The target is a bacterial nitrogen regulatory protein.

Target sequence: MPVTDLVTPHAVIPALKVVGKKQALQELAEKAAELTGQNERAVLEVLMQRERLGSTAVGNGIAIPHGKLPKLDKLFGLFARLGRPIDFEALDNQPVDLVFLLLAPEGAGADHLKALARVARLLREPAVAKKLRESEDAEALYAVLTAPAA

Starting minibinder sequence: DKELEKLIFKLYDKAMKRGGKFADEILDFMEEFYEVMKSELPEYKKRLKRFRKKIEKFRKELNQ

In silico complex, binder last:
């Protein structure tokens, strides 16, 4: 499953202006709800419940908030680059500036796990993270996220 | 099933915290789980049994 099946061009935010983890999740939940037709409060609650189990930061300034929504009918991805790095409670103590939100249907099962693994592998590549940080706009970000592995 | 899925999410969380080669191994394992669950071959039960053994191996590695 390539990342192109998860994210569309309008699900890329090139400069999200937030000051903390809760505000970031609120802004992302609002955008995800708009794009998926899901209830914003439901999206936010799922993300906050997951964060309570431990930070979804994966190191090197990257976080992958994720969760399941009962009324969602397909996997959904939303990428945001933050205008300023924020404290995301990462174990490596690096503030986060790259966030990929992943939402899955309740019954997605293995598809959810595969998507999460693919996103984590992509963003953990230092060259990919560098290109995302150097991108000028949403179109450039989308191109990096959806580029074939090479 | 749901029990295996829950265990794999827990492995993911710990693997991302630990990082390095172990994180890569767990990410590969998650994609392997997809292959097992999508299998339509008569060997499905045998593959699932091997998969459960791998989970126990990773759990033991995390406890060390």
């Amino acid at each position: 499953m390539p990342v192109t099946d998860l994210v569309t061009p309008h699900a890329v935010i090139p400069a999200l202006k937030v000051v903390g983890k809760k505000q970031a999740l609120q802004e992302l939940a609002e955008k995800a709800a708009e794009l998926t037709g899901q209830n914003e409060r439901a999206v936010l609650e799922v993300l906050m419940q997951r964060e309570r189990l431990g930070s979804t930061a994966v190191g090197n300034g990257i976080a992958i908030p994720h969760g399941k929504l009962p009324k969602l009918d397909k996997l959904f991805g939303l990428f945001a680059r933050l205008g300023r790095p924020i404290d995301f409670e990462a174990l490596d103590n690096q503030p986060v500036d790259l966030v990929f939100l992943l939402l899955a249907p309740e019954g997605a099962g293995a598809d959810h796990l595969k998507a999460l693994a693919r996103v984590a592998r992509l963003l953990r590549e230092p060259a990919v993270a560098k290109k995302l940080r150097e991108s000028e706009d949403a179109e450039a970000l989308y191109a990096v996220l959806t580029a074939p592995a090479a | 099933d749901k029990e295996l899925e829950k265990l794999i999410f827990k492995l993911y969380d710990k693997a991302m915290k630990r990082g390095g080669k172990f994180a890569d191994e767990i990410l590969d394992f998650m994609e392997e789980f997809y292959e097992v669950m999508k299998s339509e071959l008569p060997e499905y039960k045998k593959r699932l049994k091997r998969f459960r053994k791998k989970i126990e191996k990773f759990r033991k590695e995390l406890n060390q």

All structures and binding effects described here come from computed models of the complex, not from measurements.

The first mutant carries E5A and K17N, both in binder helix 1. Relative to the starting design, it probably binds worse, and neither mutation is kept. E5 forms a salt bridge with target K68 and rests against G109, whereas alanine only grazes target L113. N17 retains the lysine's contact with target L91. The lost charge pair is the likelier cause, although the two mutations are not tested separately.

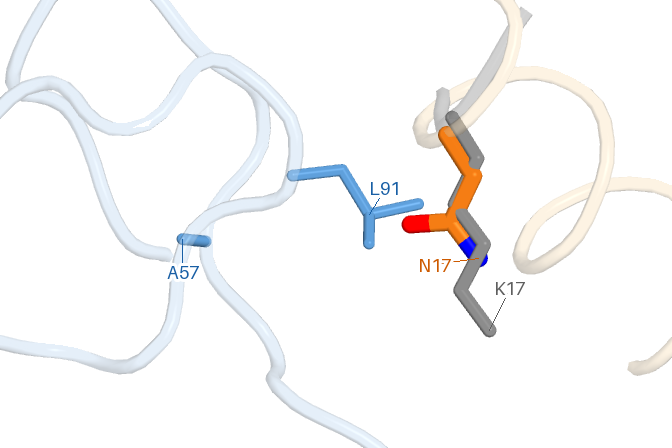
K17N beside target A57 and L91, with the old side chain in gray, the new one in orange and target residues in blue. Only one of the repeated predictions is pictured each time, with dashes for its possible hydrogen bonds; only those that persist from model to model count as bonds in the text.

With L27Q and Y34H in helix 2, the target is predicted to be held far more tightly, and this mutant becomes the running best. Q27 gives up contact with target A120 but stays against A117 and R121, hydrogen bonding to the latter's backbone. H34 keeps the tyrosine's contacts with target A110, D111 and K114 and adds a hydrogen bond to D111. Binder D24 also gains a backbone hydrogen bond with target R121. Adding polar bonds at little cost in packing plausibly explains the gain.

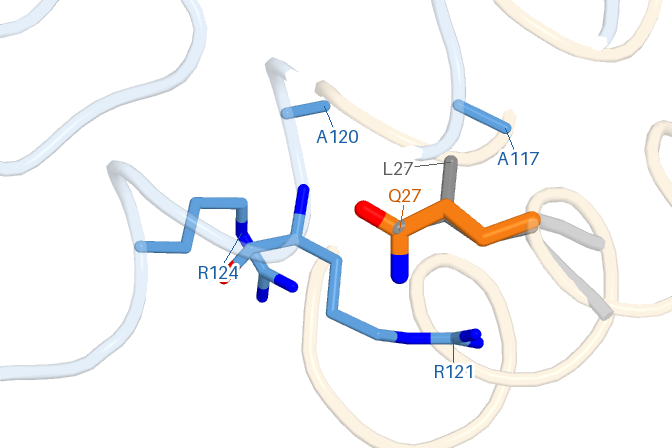
L27Q with target A117, A120, R121 and R124.

As for F9Y and Y12D in helix 1, the mutant is predicted to bind far more loosely than the running best and is dropped. It cannot be placed reliably on the target, so its contacts are unknown. F9 ordinarily lies against target H112, L113 and L116, and Y12 against L116. A hydroxyl and a carboxylate would presumably be costly to bury on this leucine-rich surface.

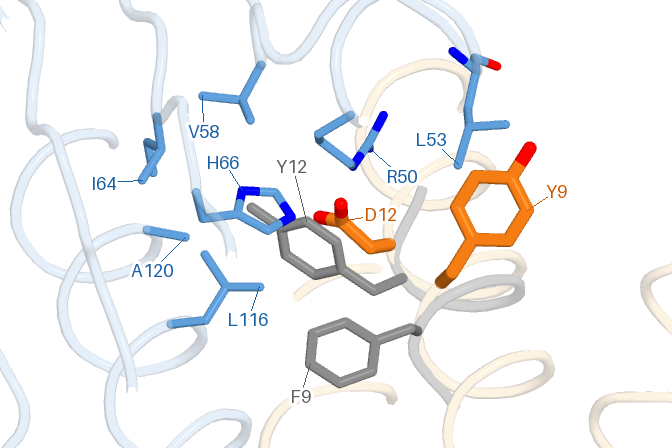
F9Y and Y12D laid onto the earlier design's pose, near target V58, I64, H66 and L116.

In silico, the affinity of the M16A, K17Q mutant declines sharply, leaving the running best unchanged. In helix 1, M16 spans target V58 and R124, while alanine reaches only V58. Q17 still touches target L91 but lacks the hydrogen bond that K17 makes to the target S55 backbone in the running best. Binder Q27 also loses its bond to target R121, so several losses may add up.

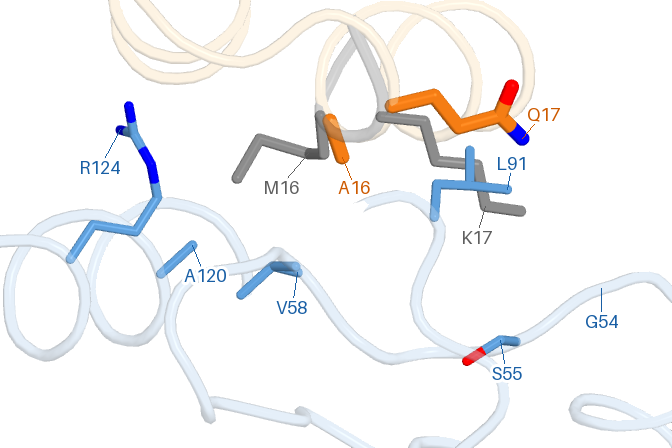
M16A and K17Q with target S55, V58, L91 and R124.

Our model estimates that Q27L and H34A together diminish binding, so the pair is set aside. Leucine recovers contact with target A120 but cannot hydrogen bond to the R121 backbone. A34 still meets target A110 and K114 but loses D111 altogether. Both side-chain hydrogen bonds gained earlier on helix 2 are thus removed, and either could account for the decline.

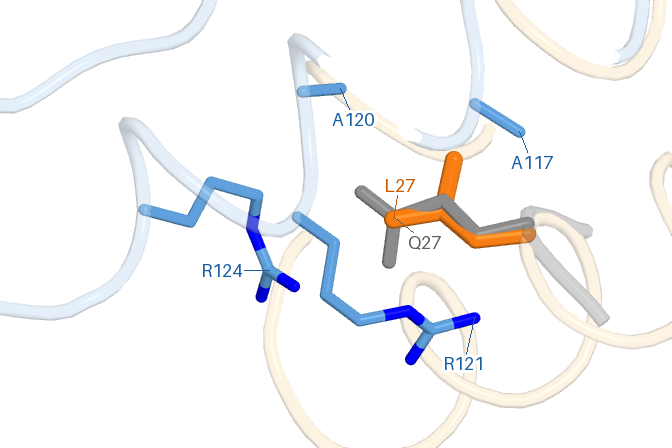
Q27L beside target A117, A120, R121 and R124.

Relative to the running best, the E5V, A23F mutant probably binds much worse and is discarded. No dependable bound arrangement emerges. Valine cannot replace the salt bridge from binder E5 to target K68. A23, in helix 2, only brushes target R124, and a phenyl ring may be too bulky there.

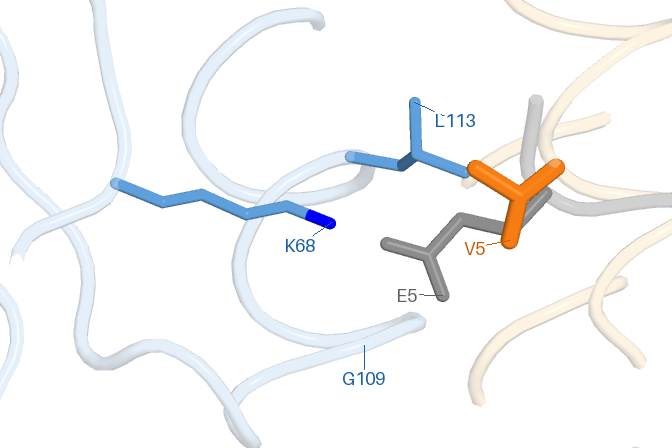
E5V superimposed on the earlier design's pose, with target K68, G109 and L113.

Should D24W and H34N be adopted in helix 2, the target is expected to be held far more weakly, so the running best stands. The model finds no convincing placement for this mutant. Tryptophan removes the carboxylate that pairs with target R124. Asparagine can form hydrogen bonds, but it may be too short to reproduce the histidine's fit against target A110, D111 and K114.

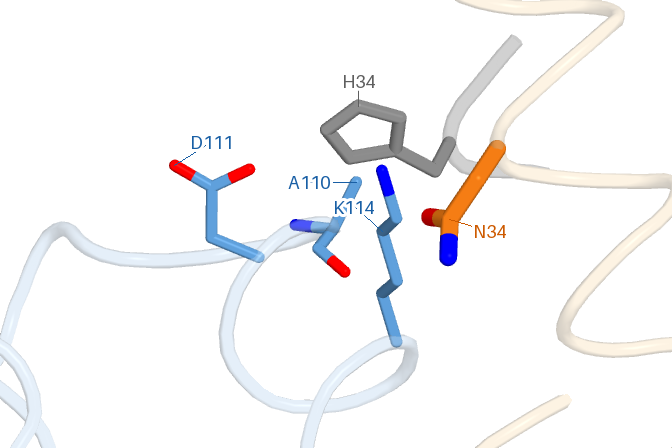
H34N with target A110, D111 and K114.

With F33L and H34Y, adjacent in helix 2, the binder is predicted to grip much more loosely, and both are rejected. Its position on the target is again uncertain. In the running best, F33 covers target A110 and L113, and H34 bonds to target D111. The starting design has a defined interface with Y34, so tyrosine alone seems an incomplete explanation, and losing the ring at position 33 may contribute.

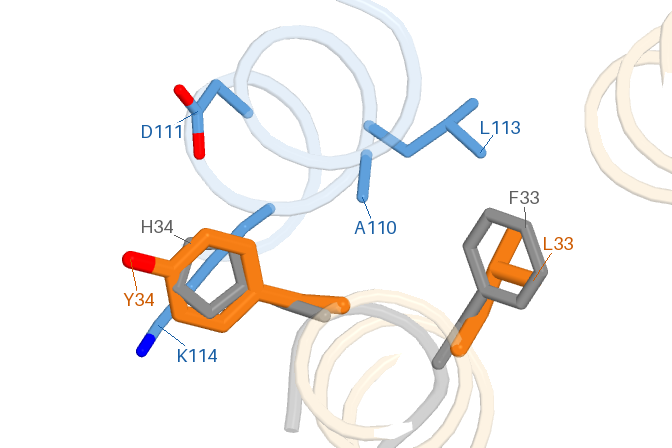
F33L and H34Y against target A110, D111, L113 and K114.

Computed affinity for the K17H, Q27L mutant improves over the running best, and both mutations are carried forward. H17 makes the same contacts as lysine, bonding to the target S55 backbone and leaning on L91. L27 trades the hydrogen bond to target R121 for packing against A120, and binder D24 loses its backbone bond with R121. These contacts do not readily explain the gain, although the less flexible histidine may be cheaper to hold in place. Q27L fares worse when paired with H34A, which suggests that its partner mutation matters.

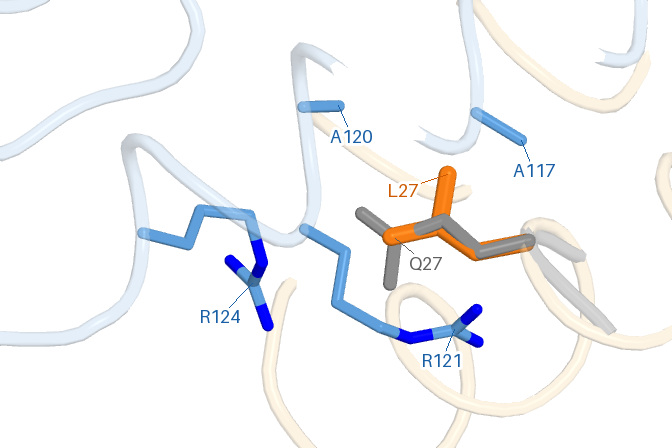
Q27L among target A117, A120, R121 and R124.

The model estimates that E5D and Y12F, in helix 1, greatly diminish binding, and neither is retained. Aspartate keeps the negative charge but is one methylene shorter, and the salt bridge to target K68 disappears. F12 touches target V58 and A120 as well as L116, while binder H17 loses its bond to target S55. The broader hydrophobic contact apparently does not make up for the polar losses.

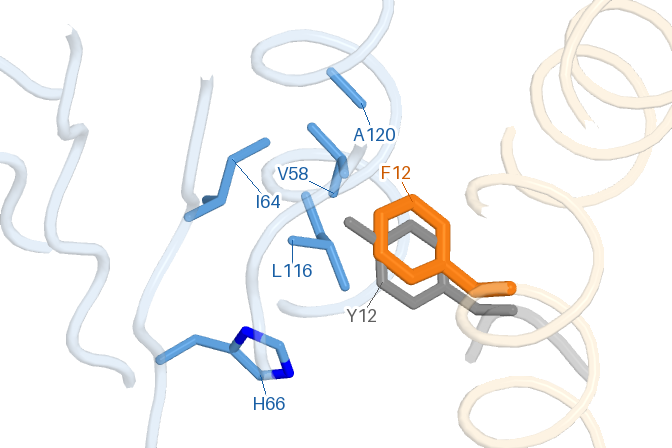
Y12F with target V58, I64, H66, L116 and A120.

Compared with the running best, Y12F combined with K45E probably binds far worse and is also dropped. Binder position 45, in helix 3, has no lasting target contact as either residue. F12 adds target A120 to its L116 contact, and the bond from binder H17 to target S55 is again lost. This points to a role for the tyrosine hydroxyl, although no target partner for it is seen and the charge reversal could act indirectly.

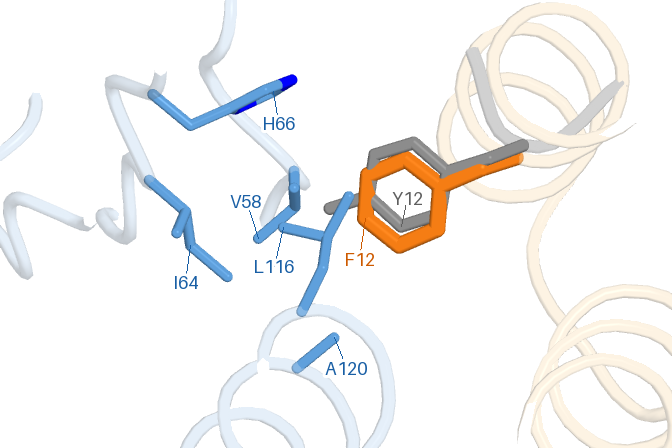
Y12F near target V58, H66, L116 and A120.

If E5D and I8Q are introduced into helix 1, the predicted hold on the target is much weaker, so the running best is unchanged. D5 lies against target L113 and makes no bridge to K68. Q8 still meets target L113, but offers a polar amide to a leucine. Binder M30 and F33 also lose contact with target L116 and L113, respectively, suggesting that the hydrophobic center sits less snugly.

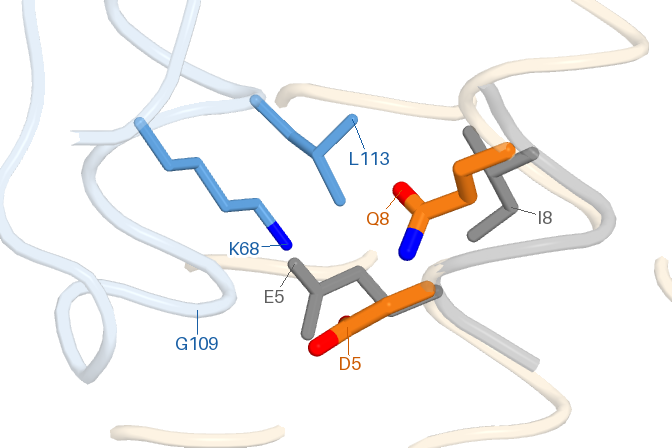
E5D and I8Q with target K68, G109 and L113.

In the case of L27I and E31I in helix 2, modelled binding is far looser, and the pair is not kept. I27 touches target A117, A120 and R121 just as leucine does. I31, however, exchanges salt bridges with target R118 and R121 for a contact with A117. Losing those bridges is the most visible explanation, though two β-branched residues may also destabilize the helix.

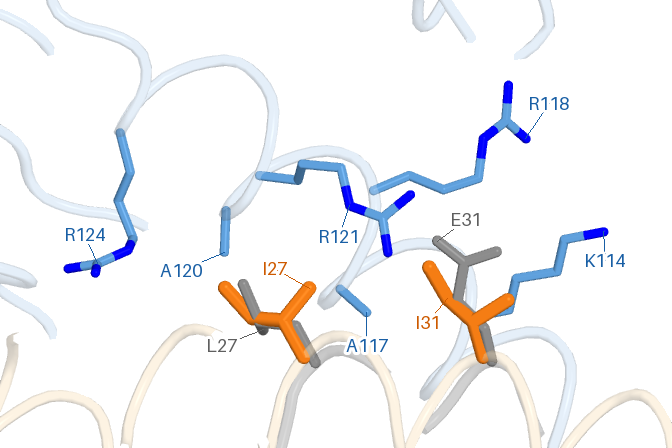
L27I and E31I beside target A117, R118, A120 and R121.

In silico, affinity falls steeply with D13Y and F33M, and the mutant is discarded. In helix 1, D13 pairs with target R50, whereas tyrosine settles against T56 and A57. In helix 2, M33 keeps target L113 but loses A110. The bond from binder H17 to target S55 also goes. The new aromatic packing seems insufficient to offset these losses.

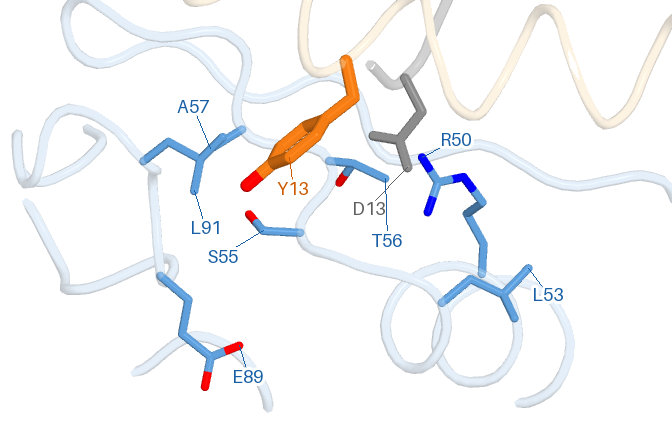
D13Y with target R50, S55, T56 and A57.

Our model estimates that I8V and E35T leave binding about the same, so the running best is retained. In helix 1, the smaller valine still reaches target L113. In helix 2, E35 only skims target K114, and threonine makes no persistent contact. A salt bridge appears between binder K38 and target D111. Both positions seem to tolerate these modest changes.

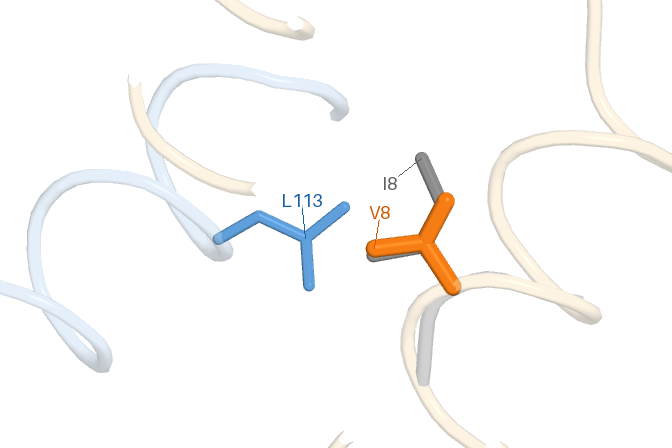
I8V next to target L113.

Relative to the running best, the E5H, H17W mutant probably binds much worse and is not carried forward. H5 touches target G109 and L113 and hydrogen bonds to the A110 backbone, but has no salt bridge to K68. W17 spreads over target A57, A90 and L91 without bonding to S55. The original polar interactions of helix 1 appear to be worth more than the added contacts.

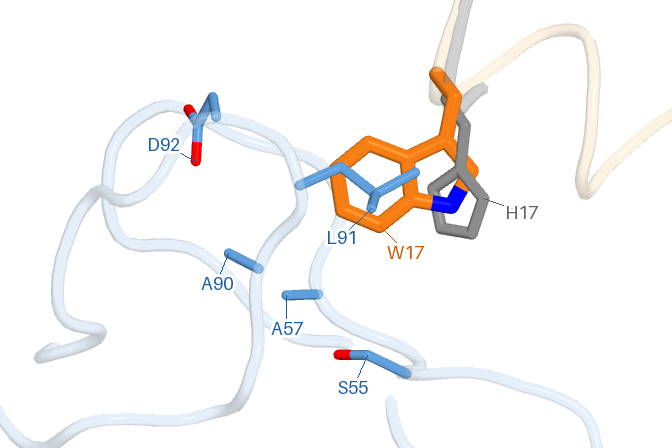
H17W with target S55, A57, A90 and L91.

Should M16Q and L27D be adopted, the target is predicted to be held far more weakly, so both are left out. Q16 keeps target V58 and hydrogen bonds to R124. D27 forms a salt bridge with that arginine and still touches target A117, but leaves A120 and R121. Binder E31 also loses its bridge to target R121. The new polar pairs probably do not repay the lost packing and the cost of stripping water from them.

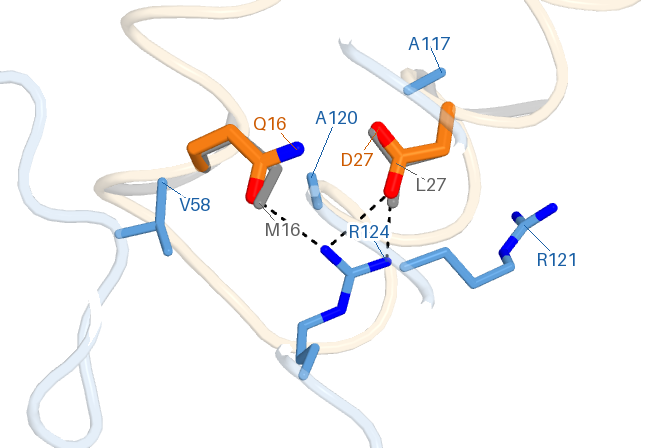
M16Q and L27D near target V58, A117, A120, R121 and R124.

As for Y12W in helix 1 and A23V in helix 2, predicted binding is looser, and the running best stays. W12 extends from target L116 to V58 and A120, and V23 presses against target R124. That arginine loses both its salt bridge with binder D24 and its contact with binder M16, while binder H17 releases target S55. The extra bulk may displace neighboring interactions.

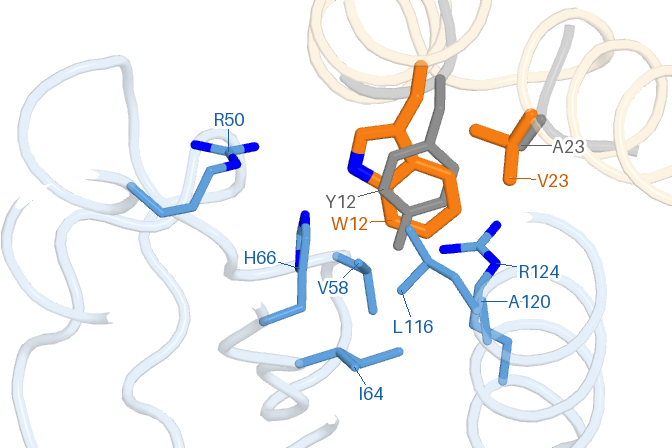
Y12W and A23V with target V58, L116, A120 and R124.

Computed affinity for the Y12F, H17K mutant declines markedly, and neither helix 1 mutation is kept. F12 again adds target A120 to L116, while K17 touches target L91 without bonding to S55. Lysine makes that bond in an earlier design containing Y12, and every Y12F mutant lacks it. Tyrosine may therefore help position helix 1, although Y12F is never tested alone.

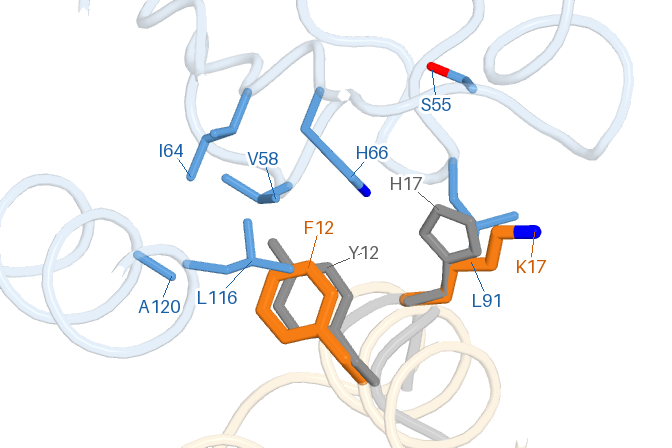
Y12F and H17K beside target S55, L91, L116 and A120.

The best design overall comes from the K17H, Q27L mutant. Because position 27 returns to leucine, it differs from the start only by K17H and Y34H. It is predicted to bind far better than the starting design, and its interface is modelled with confidence.

Final sequence: DKELEKLIFKLYDKAMHRGGKFADEILDFMEEFHEVMKSELPEYKKRLKRFRKKIEKFRKELNQ

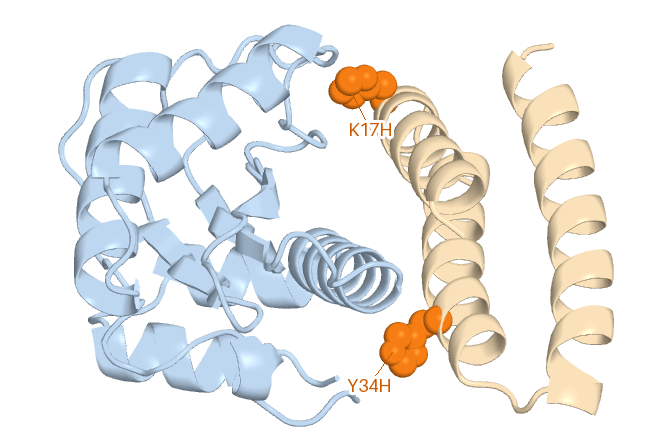
The whole final complex, with the target in pale blue, the binder in pale orange and the K17H and Y34H side chains as orange spheres.

The predictions favor a binder that lays two helices over the target's nonpolar patch at A110, L113, L116, A117 and A120. Binder I8, F9, Y12, L27, M30, F33 and M37 supply this aliphatic and aromatic packing, and M16 extends it to target V58 and R124. Around that center, they favor acidic side chains that reach the target's basic residues: binder E5 to K68, D13 to R50, D24 to R124, D28 to R121, and E31 to R118 and R121. Histidines at binder positions 17 and 34 combine packing with hydrogen bonds to the target S55 backbone and D111, respectively.

Because mutations come in pairs, preferences at single positions remain inferences. Valine at binder position 8, glutamine at 27 and threonine at 35 appear acceptable. The predictions disfavor shortening E5, removing the bridging acids, replacing Y12 even with another aromatic residue, putting charge into the nonpolar center, and adding bulk at the expense of an existing salt bridge or hydrogen bond.